# Fitting a nanobody to the small subunit of exodeoxyribonuclease 7

A lone arginine stands among the glutamates on one helical face of the exodeoxyribonuclease 7 small subunit from Bacillota. Alanines, leucines and lysines make up most of the rest of this site, and the binder is a nanobody. Every structure and outcome here is computed, with modelled interfaces standing in for measurements.

Target sequence: MKKGMTFEESIARLEEIVAALDEEALSLEEGLKLYEEGVKLADACGKTLENARLKLETLSPQAQQPADGQKE

Starting nanobody, numbered sequentially along the chain: QVQLVESGGSLVQPGGSLRLSCAASGRTSALAVYGWFRQAPGKEREFVAAIRWSDGDTNYADSAKGRFTLSRDNTKNTVYLQMNSLKPDDTAVYYCAASLVTDIDSDWREYRYWGQGTQVTVSS

This is the structural model for those sequences.
Amino acid sequence: MKKGMTFEESIARLEEIVAALDEEALSLEEGLKLYEEGVKLADACGKTLENARLKLETLSPQAQQPADGQKE
Amino acid sequence: QVQLVESGGSLVQPGGSLRLSCAASGRTSALAVYGWFRQAPGKEREFVAAIRWSDGDTNYADSAKGRFTLSRDNTKNTVYLQMNSLKPDDTAVYYCAASLVTDIDSDWREYRYWGQGTQVTVSS
């Protein structure tokens, strides 16, 4: 398969897509295709950020204590 | 605010070779696909080849396969069309085109930016 984009590359492409949707006189078809790509990139970026957040939570001493850890 | 400038068109003999260049300037970071099209007198504009900038994936028209090679120079925002084994039927104005979307498309109507064209003539 094709190589995947890094997180930074995905953000840069998202910025270009947003600028094109905002500034260009796009046809309906162009706009829909750019929008579809943007949604996929945003979803992938969101998953990357969520995985990073979960990693940070598991590394924090507070994140290792469940809500009722004071009783257990 | 994107400009495409083709170069390299000339007169060549049948069987000859020629390399076309397309230099992009302006907001080139927005361009996702570059394509080459051609138009001979009295004919419709015809797809030749296209390349996706991000991964180098290419598509060639049947008339170009095995004879033409599309490549890119990442450092110069330039695509090249190497044309070998040229035939009189290859005589046309060759246009560089570019699209904002990542789908490689053979339909010229899907390309937003166009160069002025460069003439290729194959004749003895």

The nanobody begins as the working design, on which each candidate is built and against which it is judged. All mutations are in its binding loops, CDR1, CDR2 and CDR3.

## 1. Positions 27, 29, 52 and 102

Mutating R to G at position 27, S to H at 29, R to W at 52 and T to N at 102 is predicted to impair binding. In CDR1, R27 forms salt bridges with target E16, E23 and E24, and S29 hydrogen-bonds to that same E16. Losing these polar partners may be the cost, but the candidate cannot be placed reliably.

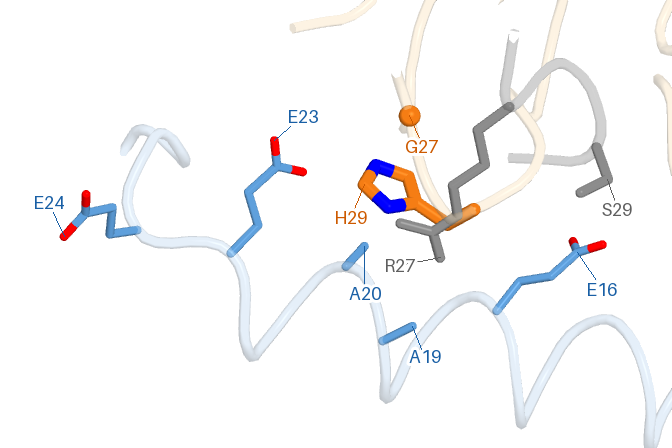
R to G at 27 and S to H at 29 near target E16, E23 and E24, with old side chains gray, new ones orange and target residues blue. Only one of the repeated predictions is pictured each time, with dashes for its possible hydrogen bonds; the text counts only contacts that most of the models share.

## 2. Positions 54, 55, 57 and 100

With S to E at position 54, D to S at 55, D to H at 57 and L to G at 100, predicted affinity falls. The original CDR2 residues make no lasting contact, whereas L100 in CDR3 hydrogen-bonds through its backbone to the target's arginine, R13. Glycine might loosen that backbone, though the new arrangement is uncertain.

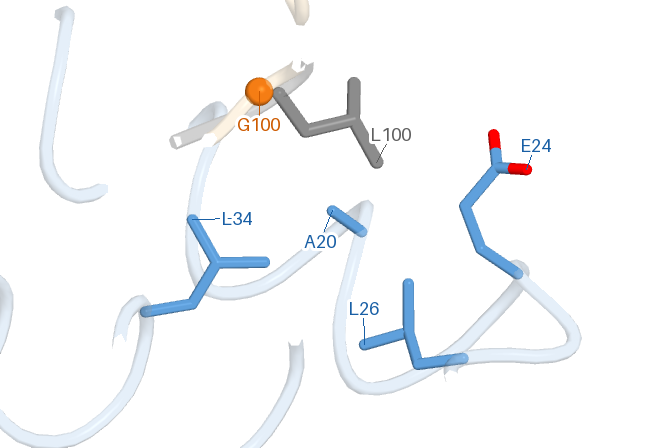
L to G at 100, overlaid on the earlier pose, near target A20, E24, L26 and L34.

## 3. Position 100

L to W at position 100, alone, is predicted to bind more weakly. Tryptophan retains the backbone atoms that bond to target R13, yet no dependable pose emerges. Its large ring may fit poorly where leucine sits.

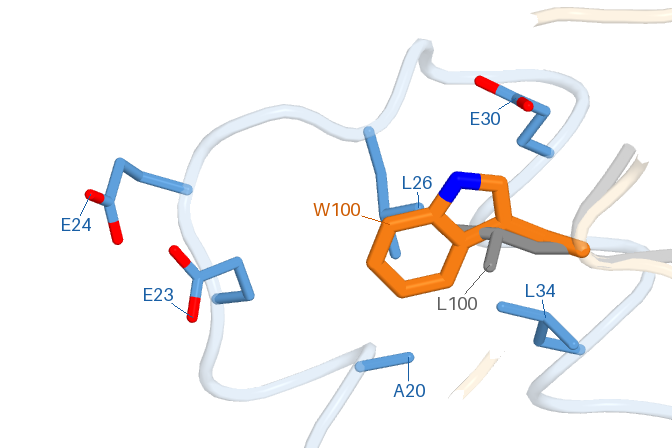
L to W at 100 among target A20, E24, L26 and L34.

## 4. Positions 57 and 112

Predicted binding is reduced by D to S at position 57 with R to S at 112. In CDR3, R112 hydrogen-bonds to the backbone of target A25, rests against L26 and forms a salt bridge with E30. Serine lacks the reach and charge for this, a plausible reason why docking becomes uncertain.

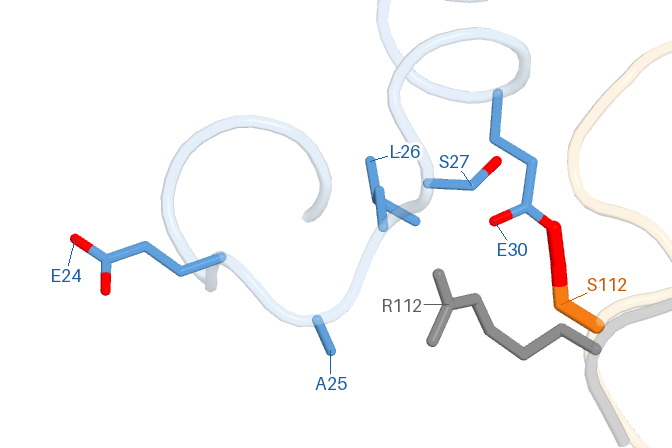
R to S at 112 beside target A25, L26 and E30.

## 5. Positions 32 and 103

A to T at position 32 and D to Y at 103 together lower predicted affinity. Binder A32 only grazes target R13, but D103 pairs with target K33, a salt bridge that neutral tyrosine cannot make. The model offers no trustworthy replacement contacts.

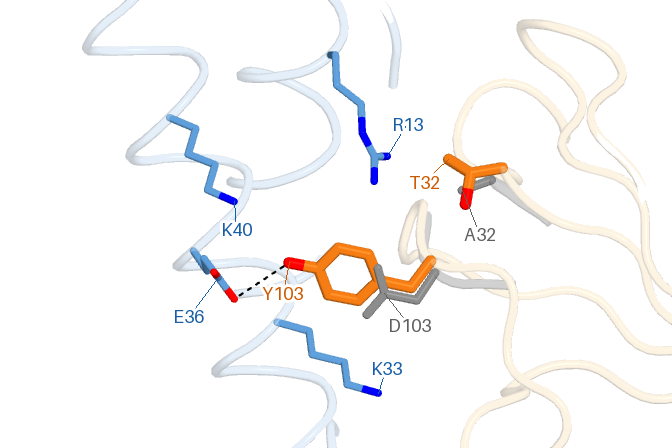
D to Y at 103 and A to T at 32, with target R13 and K33.

## 6. Positions 27 and 52

The candidate with R to V at position 27 and R to W at 52 is predicted to bind more weakly. It removes a like-charge encounter between binder R52 and target K2, but also R27's salt bridges. The loss may outweigh the relief, although the pose is unresolved.

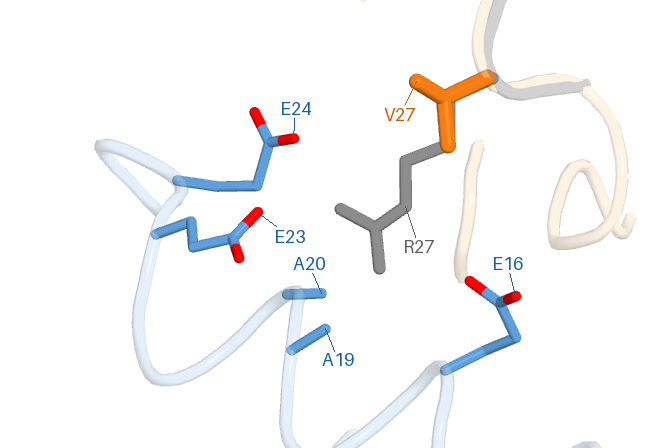
R to V at 27, overlaid on the earlier pose, near target E16, E23 and E24.

## 7. Position 110

When E to G at position 110 is made alone, predicted affinity rises. This CDR3 glutamate lies close to target E29, negative charge against negative charge. Glycine makes no lasting contact, so relief of repulsion is the likely benefit, and binder T102 also settles against target E37. The candidate becomes the working design.

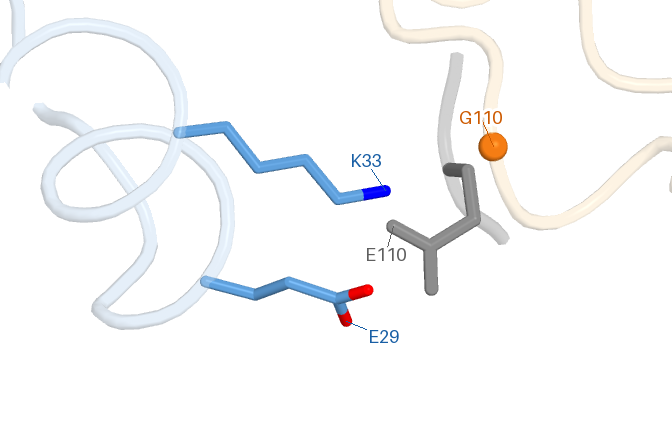
E to G at 110 near target E29 and K33.

## 8. Position 112

R to S at position 112, now by itself, is predicted to impair binding severely, and leaves no credible pose. The loss belongs to this position, probably because serine cannot reach the backbone of target A25 or balance the charge of E30.

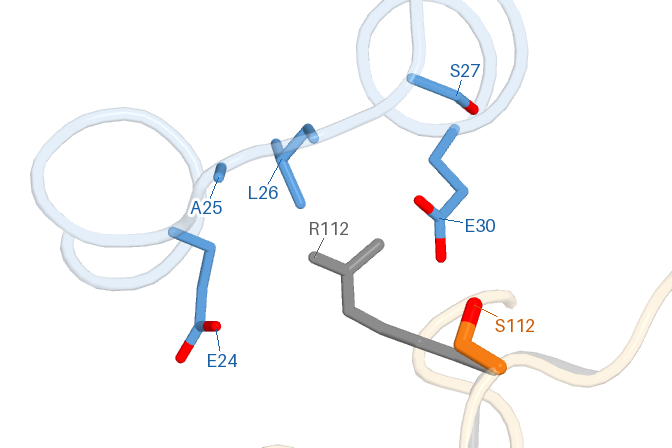
R to S at 112, overlaid on the earlier pose, near target A25 and E30.

## 9. Positions 27, 54, 55 and 100

Combining R to Y at position 27, S to L at 54, D to T at 55 and L to H at 100 reduces predicted binding. The nanobody shifts. Y27 lies against target A19 and E23, hydrogen-bonding to the former's backbone, and L54 covers target A12, R13 and E16. H100 keeps the bond to target R13 and adds contact with A20 and L26.

These gains apparently fail to repay the loss of R27's salt bridges, S29's hydrogen bond and T102's contact with target E37.

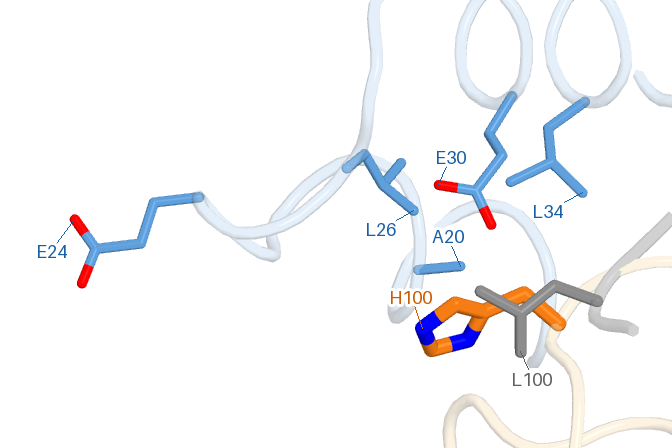
L to H at 100 among target A20, E24 and L26.

## 10. Positions 32 and 101

Predicted affinity falls with A to I at position 32 and V to L at 101. V101 in CDR3 nestles against target K33 and L34. Leucine is similarly hydrophobic, and with the new pose in doubt, the contacts do not explain the result.

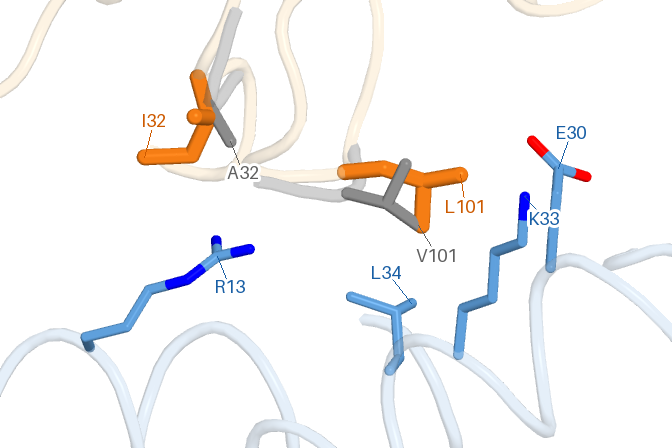
V to L at 101 and A to I at 32, with target R13, K33 and L34.

## 11. Positions 27, 102, 112 and 113

R to G at position 27, T to M at 102, R to Y at 112 and Y to P at 113 cut predicted affinity sharply. Both arginines that pair with target glutamates disappear, and proline constrains the CDR3 backbone. Any of these could contribute, and the model finds no convincing placement.

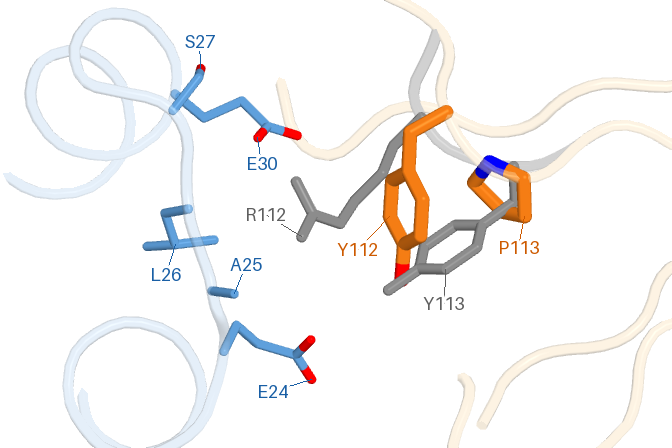
R to Y at 112 and Y to P at 113, overlaid on the earlier pose, near target E24, A25 and E30.

## 12. Positions 27, 29, 100 and 112

With R to V at position 27, S to K at 29, L to Y at 100 and R to V at 112, the nanobody is predicted to bind far more weakly. Valines cannot maintain the salt bridges to target E16, E23, E24 and E30. The added lysine seems not to compensate, and no stable arrangement is identified.

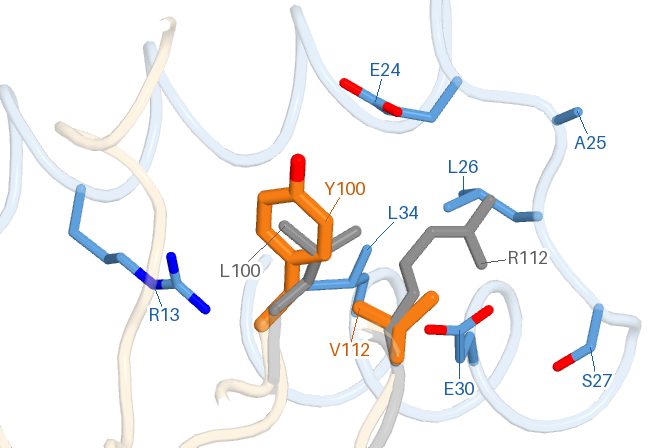
L to Y at 100 and R to V at 112, overlaid on the earlier pose, near target R13, A25 and E30.

## 13. Positions 100 and 101

L to I at position 100 with V to Y at 101 is predicted to impair binding. Isoleucine branches beside the backbone that bonds to target R13, while tyrosine brings a ring toward target K33 and L34. Either might crowd the interface, whose geometry is now unclear.

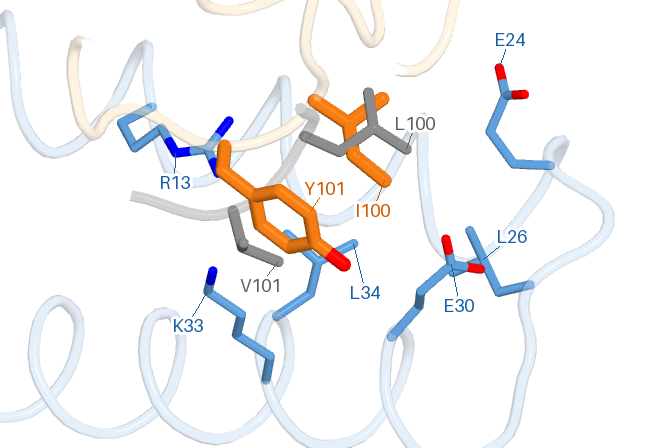
V to Y at 101 and L to I at 100, with target R13, K33 and L34.

## 14. Positions 32 and 100

For A to G at position 32 and L to Y at 100, predicted binding is greatly reduced. Both original residues lie by target R13. No reliable structure shows what changes, but the result echoes the tryptophan candidate and suggests that position 100 accommodates large rings poorly.

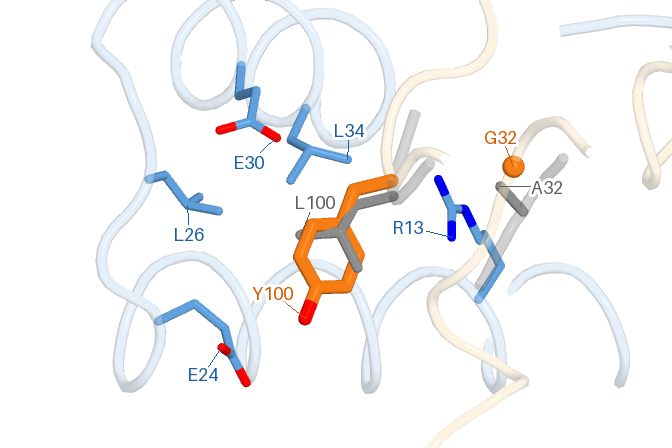
L to Y at 100 and A to G at 32, with target R13, L26 and L34.

## 15. Positions 30, 32, 54 and 106

Predicted affinity falls after A to S at position 30, A to G at 32, S to R at 54 and S to T at 106. The original residues at most brush target R13 and E16. The new arginine might be repelled by target K2 or R13, but the uncertain pose leaves this conjectural.

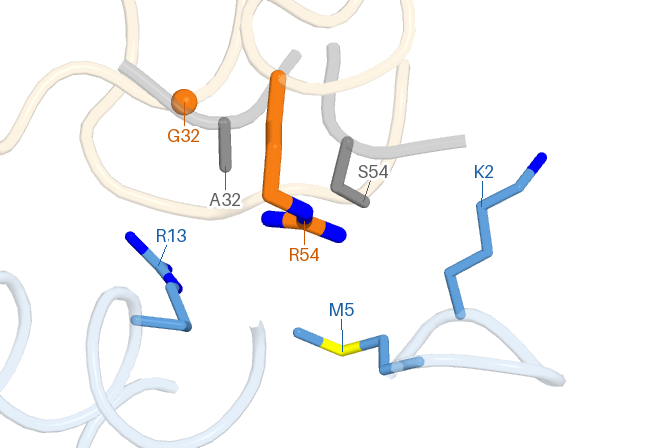
S to R at 54 and A to G at 32, with target K2, M5 and R13.

## 16. Positions 102 and 112

T to V at position 102 plus R to Q at 112 is predicted to weaken binding drastically. Valine preserves the shape of T102, which touches target E37, but lacks its hydroxyl. Glutamine can donate hydrogen bonds but cannot form a salt bridge with target E30. Charge may therefore matter at 112, though this complex is poorly defined.

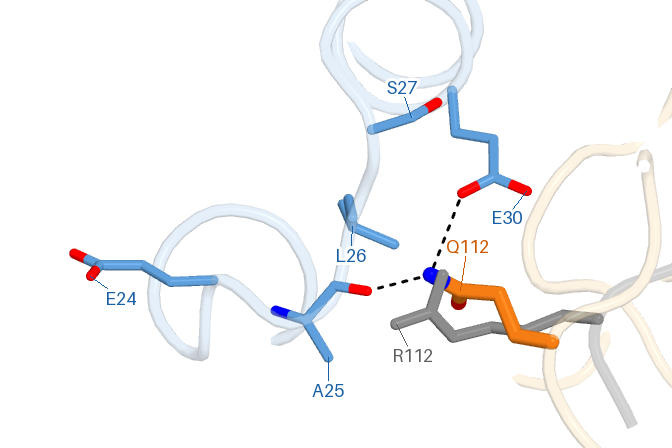
R to Q at 112 beside target A25 and E30.

## 17. Positions 30, 54, 101 and 104

A to S at position 30, S to Y at 54, V to M at 101 and I to L at 104 are together predicted to improve binding. The pose shifts, and Y54 lies across target M5, E9 and R13, where the original serine made no lasting contact. Binder S30 meets target A19 and A20, flexible M101 fits against target E30 and L34, and L104 stays uninvolved.

Binder D55 now touches target E9, and T102 moves from target E37 to R13, while R27 and S29 release target E16. Broader packing plausibly outweighs those lost bonds, though no single mutation can be credited. All four carry into the working design.

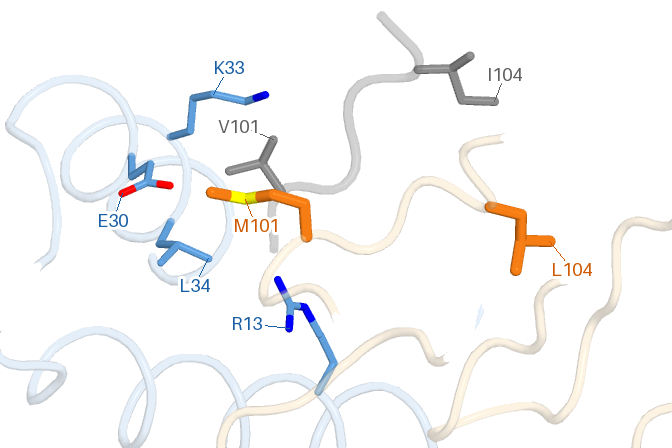
V to M at 101 and I to L at 104, with target E30, K33 and L34.

## 18. Positions 27, 31, 55 and 113

R to L at position 27, L to R at 31, D to E at 55 and Y to M at 113 make predicted affinity fall steeply. Binder R27 and L31 now only skim the target's glutamates, and Y113 has no persistent contact. A longer acid at 55 might press its charge toward target E9, but without a dependable pose the cause stays open.

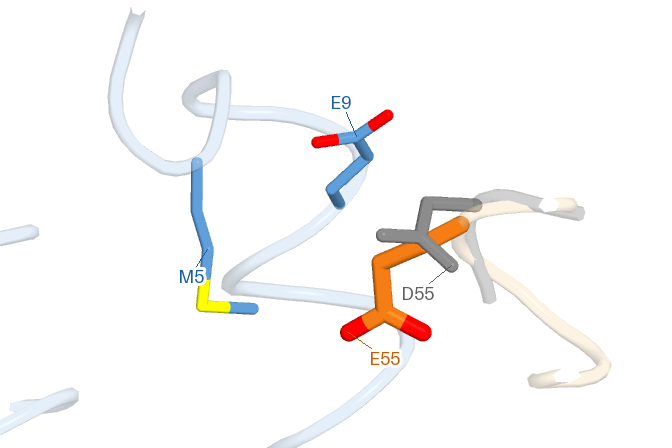
D to E at 55, overlaid on the earlier pose, near target M5 and E9.

## 19. Positions 53 and 112

With W to N at position 53 and R to K at 112, the candidate is predicted to bind more tightly. N53, like the tryptophan, only grazes target E16. K112 preserves the hydrogen bond to the backbone of target A25 and the salt bridge with E30. Lysine evidently can fill arginine's role, but these unchanged contacts do not explain the gain. Both mutations are kept.

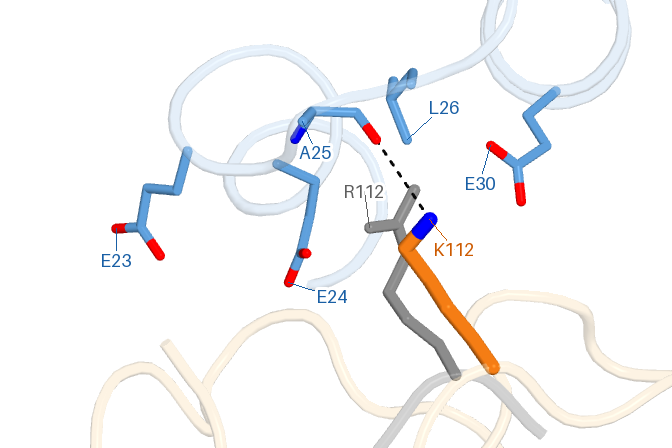
R to K at 112 beside target A25 and E30.

## What the predictions favor

Candidate 19, which also carries the mutations of candidates 7 and 17, is the best design. Its interface is modelled with confidence, and its predicted binding is far better than the starting nanobody's.

Final sequence: QVQLVESGGSLVQPGGSLRLSCAASGRTSSLAVYGWFRQAPGKEREFVAAIRNYDGDTNYADSAKGRFTLSRDNTKNTVYLQMNSLKPDDTAVYYCAASLMTDLDSDWRGYKYWGQGTQVTVSS

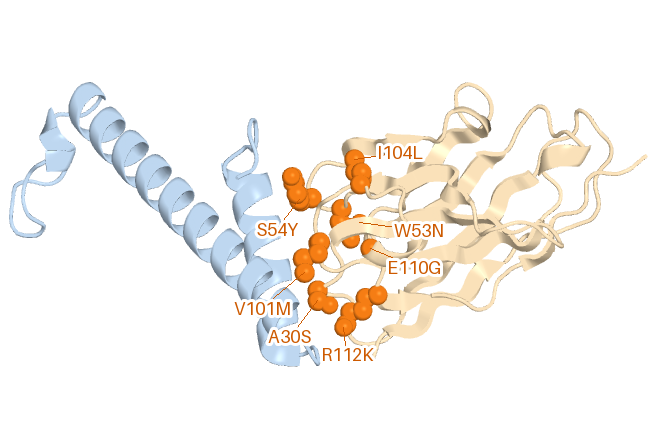
The final complex, with the target pale blue, the binder pale orange and side chains that differ from the start as orange spheres.

The predictions favor a long, positive side chain at binder position 112, facing target A25 and E30. Arginine and lysine both serve, whereas every candidate with a neutral residue there fares worse. They also favor keeping R27, finally hydrogen-bonded to the backbone of target E23, although it is never mutated alone.

Around target R13, the favored arrangement has leucine at 100 making a backbone hydrogen bond, with T102 and an aromatic Y54 packed alongside. Small S30 suits target A19 and A20, and hydrophobic M101 covers target E30, K33 and L34. Binder D103 ends up paired with target K2, and Y113 hydrogen-bonds to target E24.

The features to avoid are a large ring at 100, loss of the charge at 112, and an acid at 110 facing target E29. Binder D55 still lies near target E9, so like charges are not always prohibitive, but the predictions favor meeting this acidic surface with positive or neutral side chains that fit it closely.